# Filling a Greasy Groove Between Charged Rims

The target is 5678_t:CDS:1, a protein from Glomeromycetes, shown here as a sequence that may be only one domain of it. The binder is a 90-residue minibinder. Everything below, structures and outcomes alike, is computed by a structure prediction model, and no experiment has tested it.

Target sequence: MPLDPEEEKIFHVGEKTKYQFSQVITRYLVKNNLSEAEIANRLGLDKNATAKLLRGYVENFSLDSLIAYVDKLHLPLQQAQSTNADVR

Starting design: MSISEARRRLEELRRAQEQLPEILSSGSEESRRRLRRHRSAIFDVVLAVIEESVRAGRPLSPEGRELIRAAFRLVMRLNLMEEEAEEAAQ

Here is the predicted structure of the unmutated complex.
Amino acid sequence: MPLDPEEEKIFHVGEKTKYQFSQVITRYLVKNNLSEAEIANRLGLDKNATAKLLRGYVENFSLDSLIAYVDKLHLPLQQAQSTNADVR
Amino acid sequence: MSISEARRRLEELRRAQEQLPEILSSGSEESRRRLRRHRSAIFDVVLAVIEESVRAGRPLSPEGRELIRAAFRLVMRLNLMEEEAEEAAQ
Repeated sequence: MPLDPEEEKIFHVGEKTKYQFSQVITRYLVKNNLSEAEIANRLGLDKNATAKLLRGYVENFSLDSLIAYVDKLHLPLQQAQSTNADVR
Repeated sequence: MSISEARRRLEELRRAQEQLPEILSSGSEESRRRLRRHRSAIFDVVLAVIEESVRAGRPLSPEGRELIRAAFRLVMRLNLMEEEAEEAAQ
């Protein structure tokens, strides 16, 4: 059940690297003064997942997920909610 | 920074990284600071790619995604070097 020492090292380093990468994302979000709720809405995450990402608890995120979140940053940040009822 | 500039910068960092294993073998505090600066420089390229996507109002291009994945691999490799150096010091 325990990983051998080399596997454990690679896993640990992978998690550290994901953490460091997530800090790039959160640095961008903090720079733009988004609230936690606005971040959750922008990235399509629930409140718990958003809190984990912002705190650097990245064990439940893959690299592919983090890149997908980067893909969502190109949208205007002040556009946290959309209104589909522009009937006027 | 343009995507072309980001690509050139990442390649410079990749090449410079090839020299770090020899330097890190000393275990000195200066070698650790050099490693940290190098890692920070890689992530500055990642941030520049993100910021270009935001300025353009477009999702990442395939080239931008490729650069981010390449940067991740370089940092992963760098972090393995750091971990192995720390283990050797114990």

The site on the target is mostly helical, and it poses a mixed chemical problem. Its centre is hydrophobic, with Phe21, Val24, Ile25, Tyr28, Ile67, Val70 and Leu73 close together. Around this centre lie charges of both signs: Lys9, Lys16 and Lys18 towards one end, Asp64 and Asp71 towards the other. A binder has to cover the greasy surface and also answer the charges.

The starting design does this with two helices and the loop between them. Helix 2 runs over the hydrophobic centre, the loop reaches target Asp71 and His74, and helix 3 carries both nonpolar and charged side chains along the site. Each round below makes two substitutions in the working design, the best design so far.

## Round 1: Phe43Leu and Leu47Arg

Both positions are on helix 2. Phe43 lies against target Gln20, Phe21 and Val24, while Leu47 touches Val24. The substitutions trade an aromatic ring for a smaller aliphatic chain, and an aliphatic chain for a charged one.

The pair is predicted to improve binding, and both changes are carried forward. Leu43 keeps Phe21 and Val24, and the binder's Ala71 now reaches Phe21. Arg47 loses its nonpolar contact and sits near the target's Arg27, a like charge. These contacts do not explain the gain, and the two effects cannot be separated.

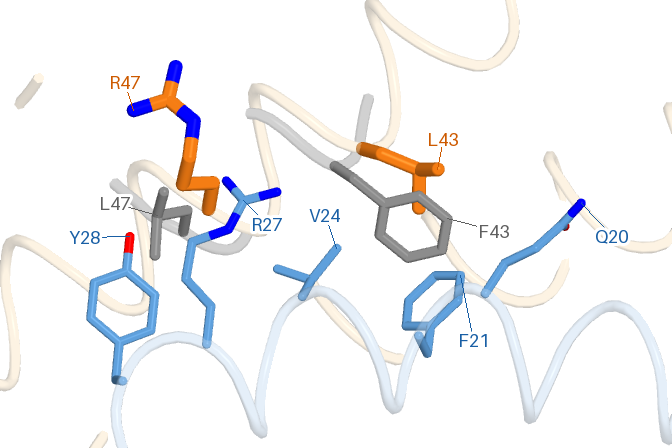
Phe43Leu and Leu47Arg beside target residues Gln20, Phe21, Val24, Arg27 and Tyr28, with the old side chains gray, the new ones orange and the target's residues blue. Only one of the repeated predictions is pictured each time, with dashes for its possible hydrogen bonds; the text goes by what most predictions agree on, which may be fewer bonds.

## Round 2: Leu43Phe and Val46Lys

Leu43 touches target Phe21 and Val24, and Val46, also on helix 2, rests on Phe21. One substitution restores the original phenylalanine; the other puts a positive charge where a small nonpolar side chain was.

Binding is predicted to be greatly impaired, so the working design stays as it was. The model cannot place either new side chain with confidence, so there are no new contacts to interpret. Lysine's charge is probably a poor match for the nonpolar surface around Phe21, though the pairing leaves its share of the loss uncertain.

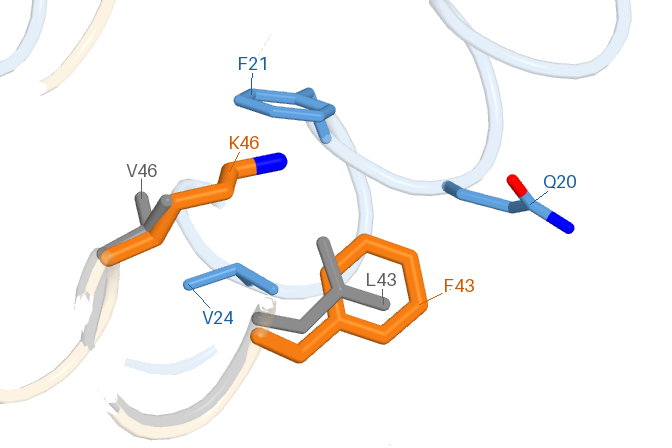
Leu43Phe and Val46Lys, laid onto the earlier design's pose, near target residues Gln20, Phe21 and Val24.

## Round 3: Ile50Met and Ile68Leu

Ile50, in the middle of helix 2, contacts target Ile25, Tyr28 and Val70. Ile68, on helix 3, contacts Phe21 and Ile67. Both substitutions keep the side chain nonpolar but change its shape.

This pair is predicted to improve binding, and it joins the working design. Met50 gives up Ile25 but touches Val24, Tyr28, Val70 and Leu73, while Leu68 keeps only Ile67. Nearby, binder residues Val46 and Arg47 both gain contact with Val24. Methionine's long, flexible chain may suit this broad nonpolar patch, although Ile68Leu could also contribute.

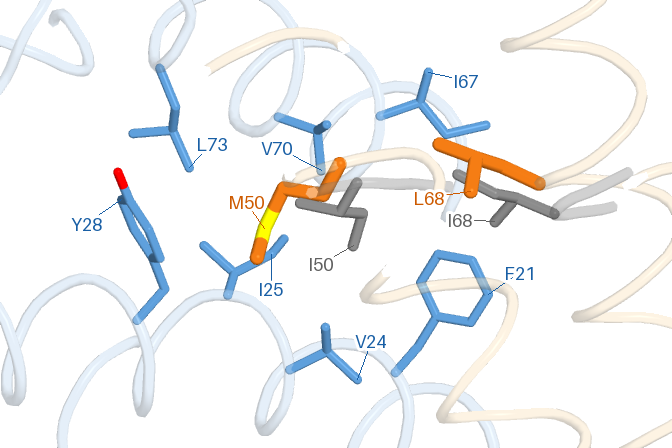
Ile50Met and Ile68Leu among target residues Phe21, Val24, Ile25, Tyr28, Ile67, Val70 and Leu73.

## Round 4: Arg39Gly and Glu84Trp

Arg39, on helix 2, sits near the target's Lys16, a like charge. Glu84, on helix 3, forms a salt bridge with Lys9 but is also close to the target's acidic Glu6. The substitutions remove both charges.

Predicted binding is essentially unchanged, and the working design is kept. Neither Gly39 nor Trp84 holds a lasting contact with the target. Losing the salt bridge may be offset by relief from the two like-charge pairings, which would fit a flat result.

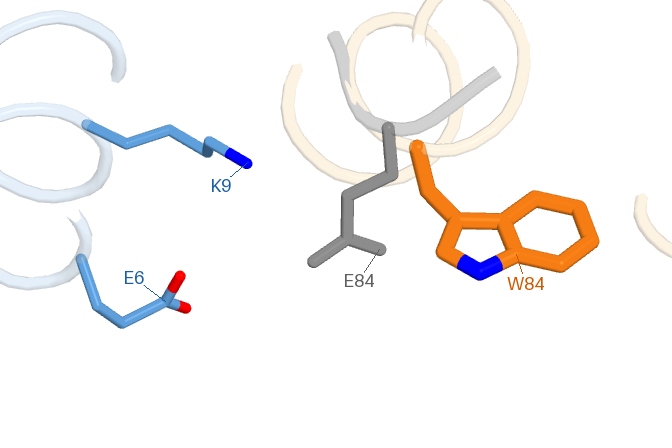
Glu84Trp near target residues Glu6 and Lys9.

## Round 5: Val46Met and Val54Tyr

Val46 now touches target Phe21 and Val24. Val54, further along helix 2, touches Tyr28 and Leu73. Both substitutions bring in larger side chains.

Together they are predicted to impair binding, and neither is kept. Met46 holds Phe21 but loses Val24. Tyr54 keeps both of its old partners and adds His74, while the neighbouring Met50 swaps Leu73 for Ile25. The added bulk may disturb the fit along helix 2, but the pair does not show which substitution is responsible.

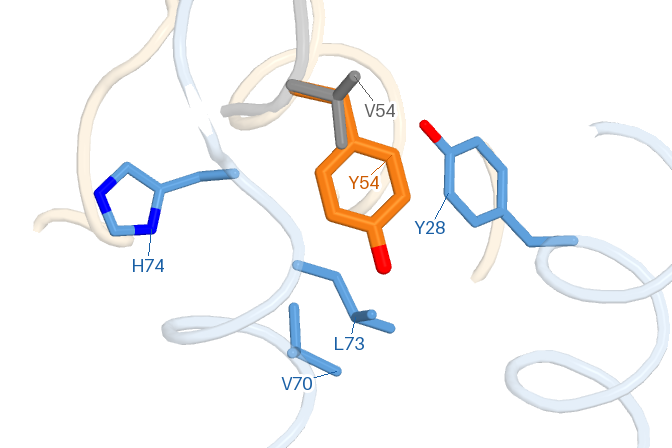
Val54Tyr near target residues Tyr28, Val70, Leu73 and His74.

## Round 6: Met50Trp and Glu84Gln

Met50 touches target Val24, Tyr28, Val70 and Leu73. Glu84 has its salt bridge with Lys9 and its uneasy closeness to Glu6. Here a large aromatic replaces the methionine, and a neutral amide replaces the acid.

The predicted loss of binding is large, and the working design stands. Trp50 contacts Val24, Ile25 and Val70 but not Tyr28 or Leu73, and Gln84 makes only slight contact with Lys9. Several neighbouring contacts also disappear, including that of binder Leu60 with Asp71. Tryptophan may be too bulky here, though the second substitution clouds the reading.

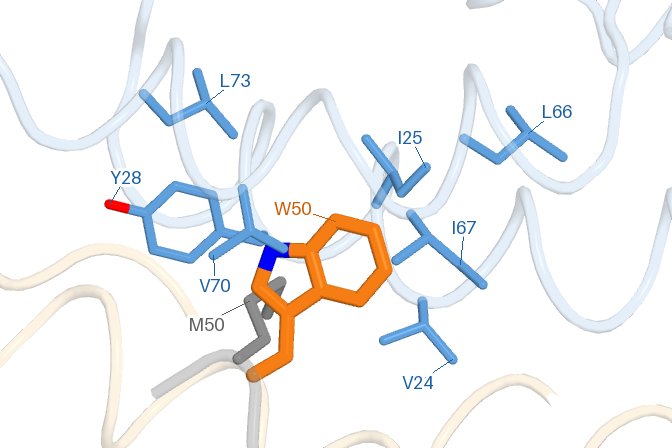
Met50Trp among target residues Val24, Ile25, Tyr28, Leu66, Ile67, Val70 and Leu73.

## Round 7: Leu60Arg and Arg65Trp

Leu60, in the loop, rests on target Val70 and Asp71, and its backbone hydrogen-bonds to Asp71. Arg65, on helix 3, touches Ile67 and forms a salt bridge with the same aspartate. The substitutions move the positive charge from the helix to the loop.

This exchange is predicted to impair binding severely, and it is dropped. Arg60 keeps the loop's contacts and makes its own salt bridge to Asp71, while Trp65 lies against Ile67 and Ala68. Since Asp71 still has a charged partner, losing the original bridge is not a full explanation; tryptophan's bulk may contribute.

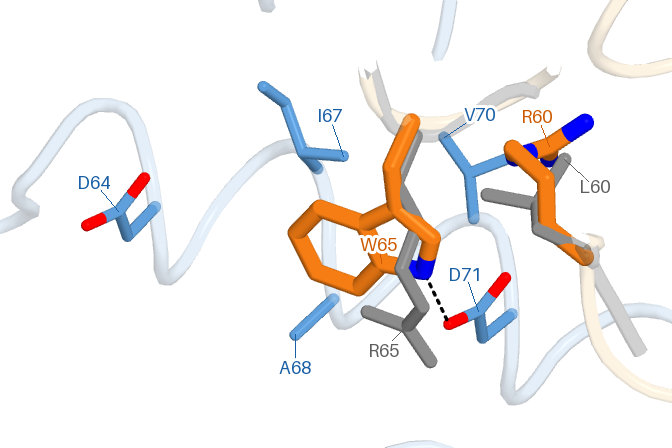
Leu60Arg and Arg65Trp near target residues Asp64, Ile67, Ala68, Val70 and Asp71.

## Round 8: Leu68Tyr and Met76Phe

Both residues are on helix 3. Leu68 touches target Ile67, and Met76 touches Gly14 and Thr17. Each is exchanged for an aromatic residue.

The model predicts no real change in binding, so neither is adopted. Tyr68 reaches Phe21, Ile67 and Val70, and Phe76 reaches Ile10, Val13 and Gly14. Elsewhere, Leu60 loses Asp71 and Arg69 loses Ile67. The new aromatic contacts may simply be balanced by those losses.

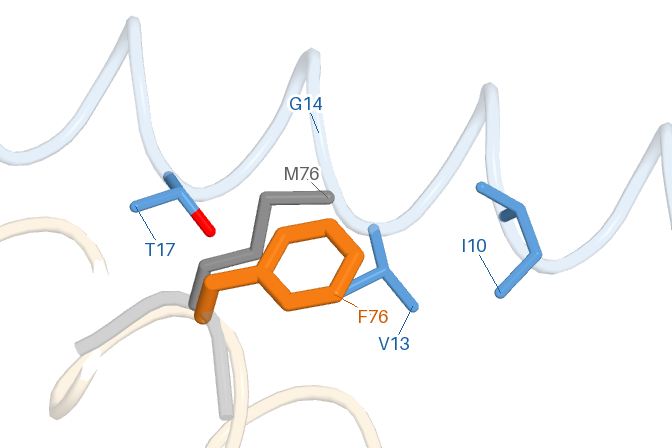
Met76Phe near target residues Ile10, Val13, Gly14 and Thr17.

## Round 9: Met50Trp and Leu68His

Tryptophan returns at position 50, where methionine touches target Val24, Tyr28, Val70 and Leu73. This time its partner is a histidine in place of Leu68, which rests on Ile67.

Binding is again predicted to be much impaired, and the working design is unchanged. Trp50 keeps all four of methionine's contacts and adds Ile25, and His68 still touches Ile67. Contacts alone therefore do not account for the loss. Trp50 is common to two large failures with different partners, which makes its size a plausible cause, but not a proven one.

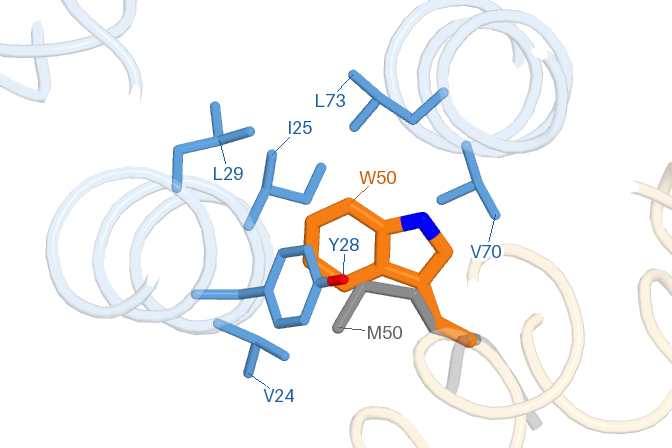
Met50Trp among target residues Val24, Ile25, Tyr28, Leu29, Val70 and Leu73.

## Round 10: Arg47Lys and Arg69Tyr

Arg47 touches target Val24. Arg69, on helix 3, forms a salt bridge with Asp64 and rests on Ile67. One substitution preserves the positive charge; the other replaces it with a polar aromatic.

Predicted binding stays level, and the working design is retained. Lys47 still touches Val24, though it now lies near the target's Lys31. Tyr69 hydrogen-bonds to Asp64 and contacts Leu63 and Ile67. That hydrogen bond and the added nonpolar contact may make up for the lost salt bridge.

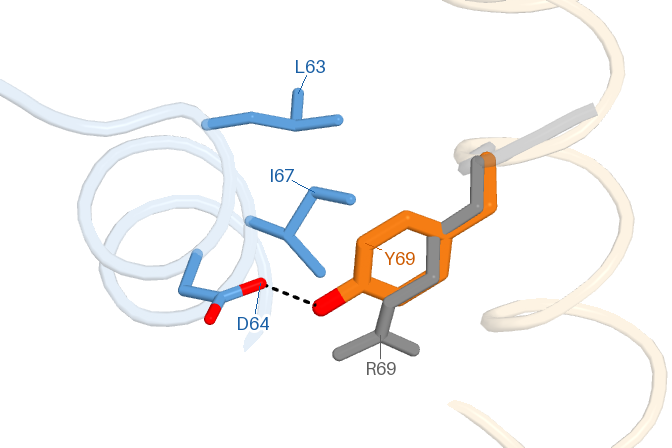
Arg69Tyr near target residues Leu63, Asp64 and Ile67.

## Round 11: Arg69Lys and Leu80Met

Arg69 has the same two partners, target Asp64 and Ile67. Leu80, further along helix 3, touches Lys9 and Val13. Both substitutions are conservative in character.

The pair is predicted to leave binding about where it was, and it is not carried forward. Lys69 keeps Ile67 but loses the salt bridge, while Met80 retains both old contacts and adds Ile10. The extra nonpolar contact may offset the missing bridge.

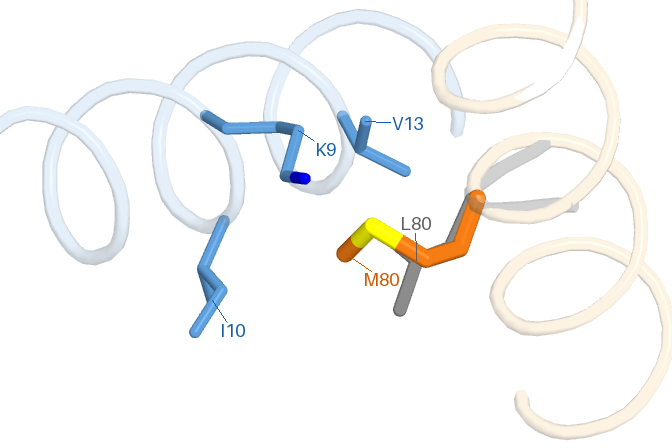
Leu80Met near target residues Lys9, Ile10 and Val13.

## Round 12: Val54Ile and Pro59Ile

Val54 touches target Tyr28 and Leu73, and Pro59, in the loop, touches His74. Isoleucine replaces both.

No meaningful change in binding is predicted, and the working design remains. Ile54 keeps both contacts, and Ile59 adds Asp71 to His74. At the same time, Leu60 loses Asp71, and Met50 trades Leu73 for Ile25. The modest increase in nonpolar size seems to be tolerated.

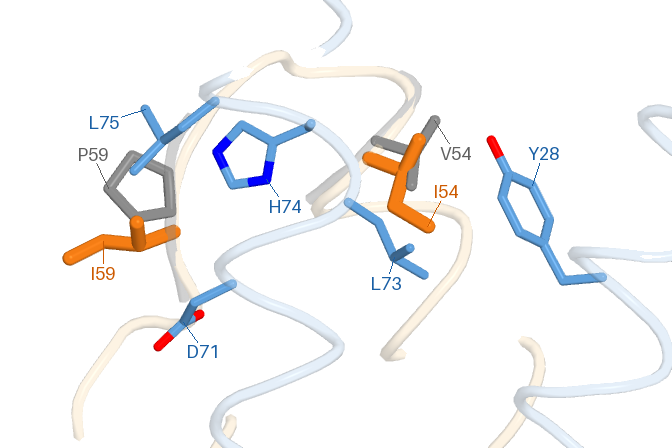
Val54Ile and Pro59Ile near target residues Tyr28, Asp71, Leu73, His74 and Leu75.

## Round 13: Arg47Lys and Leu80Met

Two earlier substitutions now appear together. Arg47 touches target Val24, and Leu80 touches Lys9 and Val13.

Their combination is predicted to bind about as well as the working design, which is kept. Lys47 holds Val24, and Met80 again adds Ile10. Each substitution preserves the general character of its position, which probably explains the small effect.

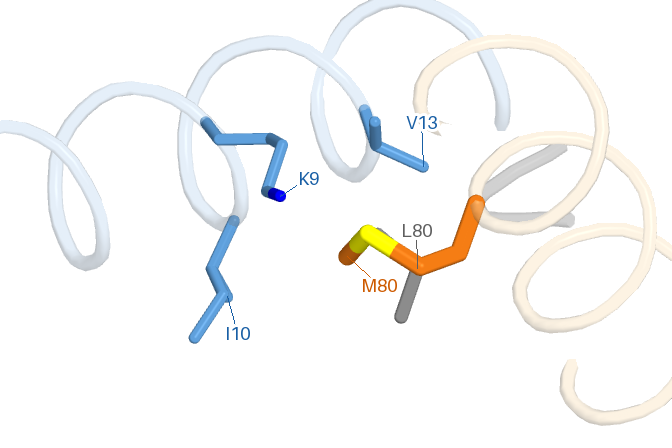
Leu80Met near target residues Lys9, Ile10 and Val13.

## Round 14: Val46Leu and Glu84Leu

Val46 touches target Phe21 and Val24. Glu84 pairs with Lys9 while lying near Glu6. Leucine replaces both.

Binding is predicted to hold steady, without a gain to carry forward. Leu46 keeps both nonpolar contacts. Leu84 rests on Lys9 but cannot form a salt bridge, a loss perhaps balanced by relief from Glu6.

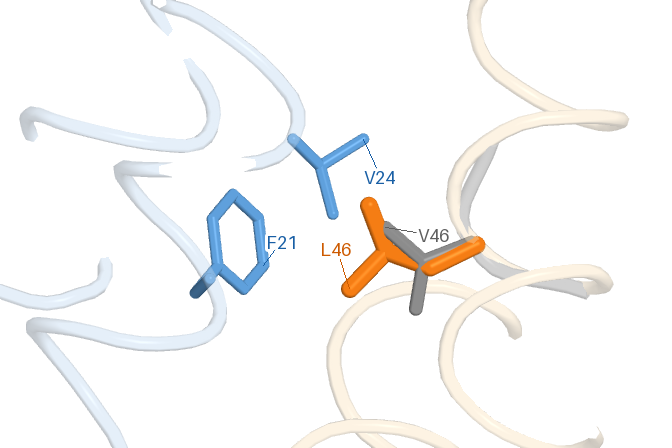
Val46Leu near target residues Phe21 and Val24.

## Round 15: Leu43Met and Ser53Asn

Leu43 now lies against target Gln20 and Val24, while Ser53, on helix 2, only grazes His74. The substitutions introduce a more flexible nonpolar chain and a larger polar one.

The prediction is again neutral, and the working design does not change. Met43 shifts to Phe21, and Asn53 makes fuller contact with His74. Position 43 stays nonpolar, which may be why the exchange costs little.

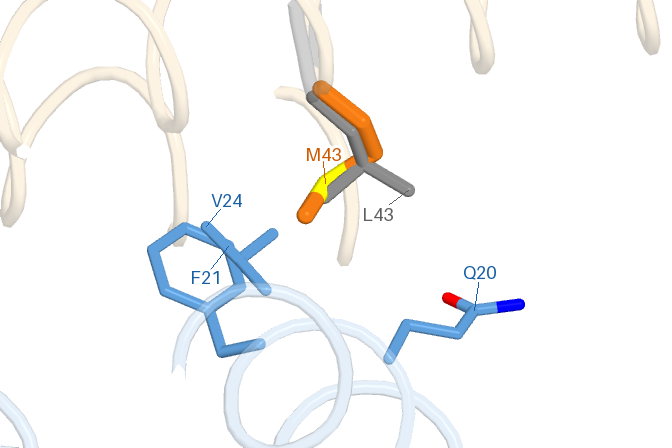
Leu43Met near target residues Gln20, Phe21 and Val24.

## Round 16: Arg58Lys and Arg65Lys

Arg58, in the loop, has only a marginal contact with target His74. Arg65 touches Ile67 and forms a salt bridge with Asp71. Lysine replaces both arginines.

Predicted binding is much the same, so the arginines stay. Lys65 keeps both the Ile67 contact and the salt bridge, and Lys58 remains marginal. Retaining the positive charge at position 65 is the likely reason for the small effect.

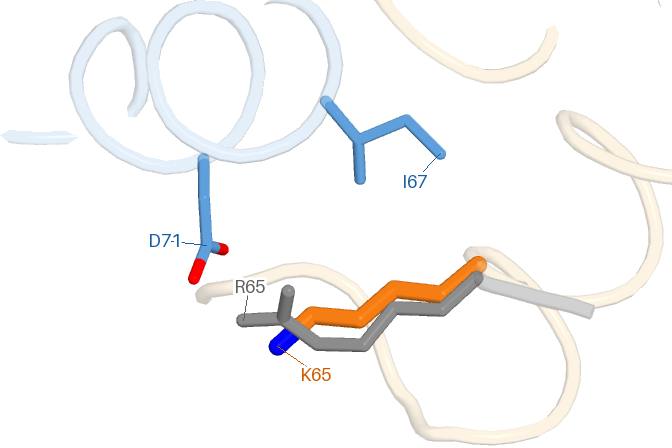
Arg65Lys near target residues Ile67 and Asp71.

## The resulting design

The best design overall is the one reached in round 3. It differs from the start by Phe43Leu, Leu47Arg, Ile50Met and Ile68Leu, and it is predicted to bind better than the starting design.

Final design: MSISEARRRLEELRRAQEQLPEILSSGSEESRRRLRRHRSAILDVVRAVMEESVRAGRPLSPEGRELLRAAFRLVMRLNLMEEEAEEAAQ

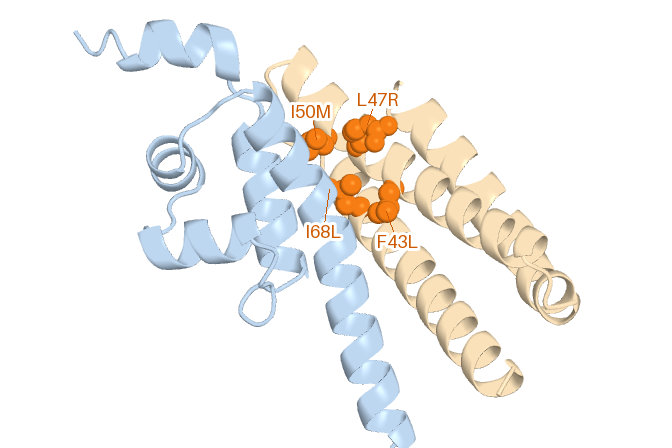
The whole final complex, with the target pale blue, the binder pale orange and the side chains that differ from the start shown as orange spheres.

## What this target wants from a binder

The predictions favor a nonpolar face on helix 2, at positions 43, 46, 50 and 54, set against the target's Phe21, Val24, Tyr28, Val70 and Leu73. Position 50 is the most telling: methionine belongs to the best design, while tryptophan appears in two pairs with large predicted losses. Position 46 accepts valine or leucine; lysine and methionine there both appear in losing pairs. Position 54 accepts valine or isoleucine, while tyrosine is in doubt.

On helix 3, positions 68, 76 and 80 suit nonpolar or aromatic side chains facing Ile67 and the stretch from Lys9 to Thr17. Position 65 favors a positive charge opposite Asp71, supplied equally well by arginine or lysine. Position 69 is more forgiving, and the salt bridge from Glu84 to Lys9 seems dispensable.

The main things to avoid are tryptophan at position 50 and, more tentatively, lysine at 46 and tryptophan at 65. Because every round changes two residues, even a neutral result may hide opposing effects, and these preferences are best tested one substitution at a time.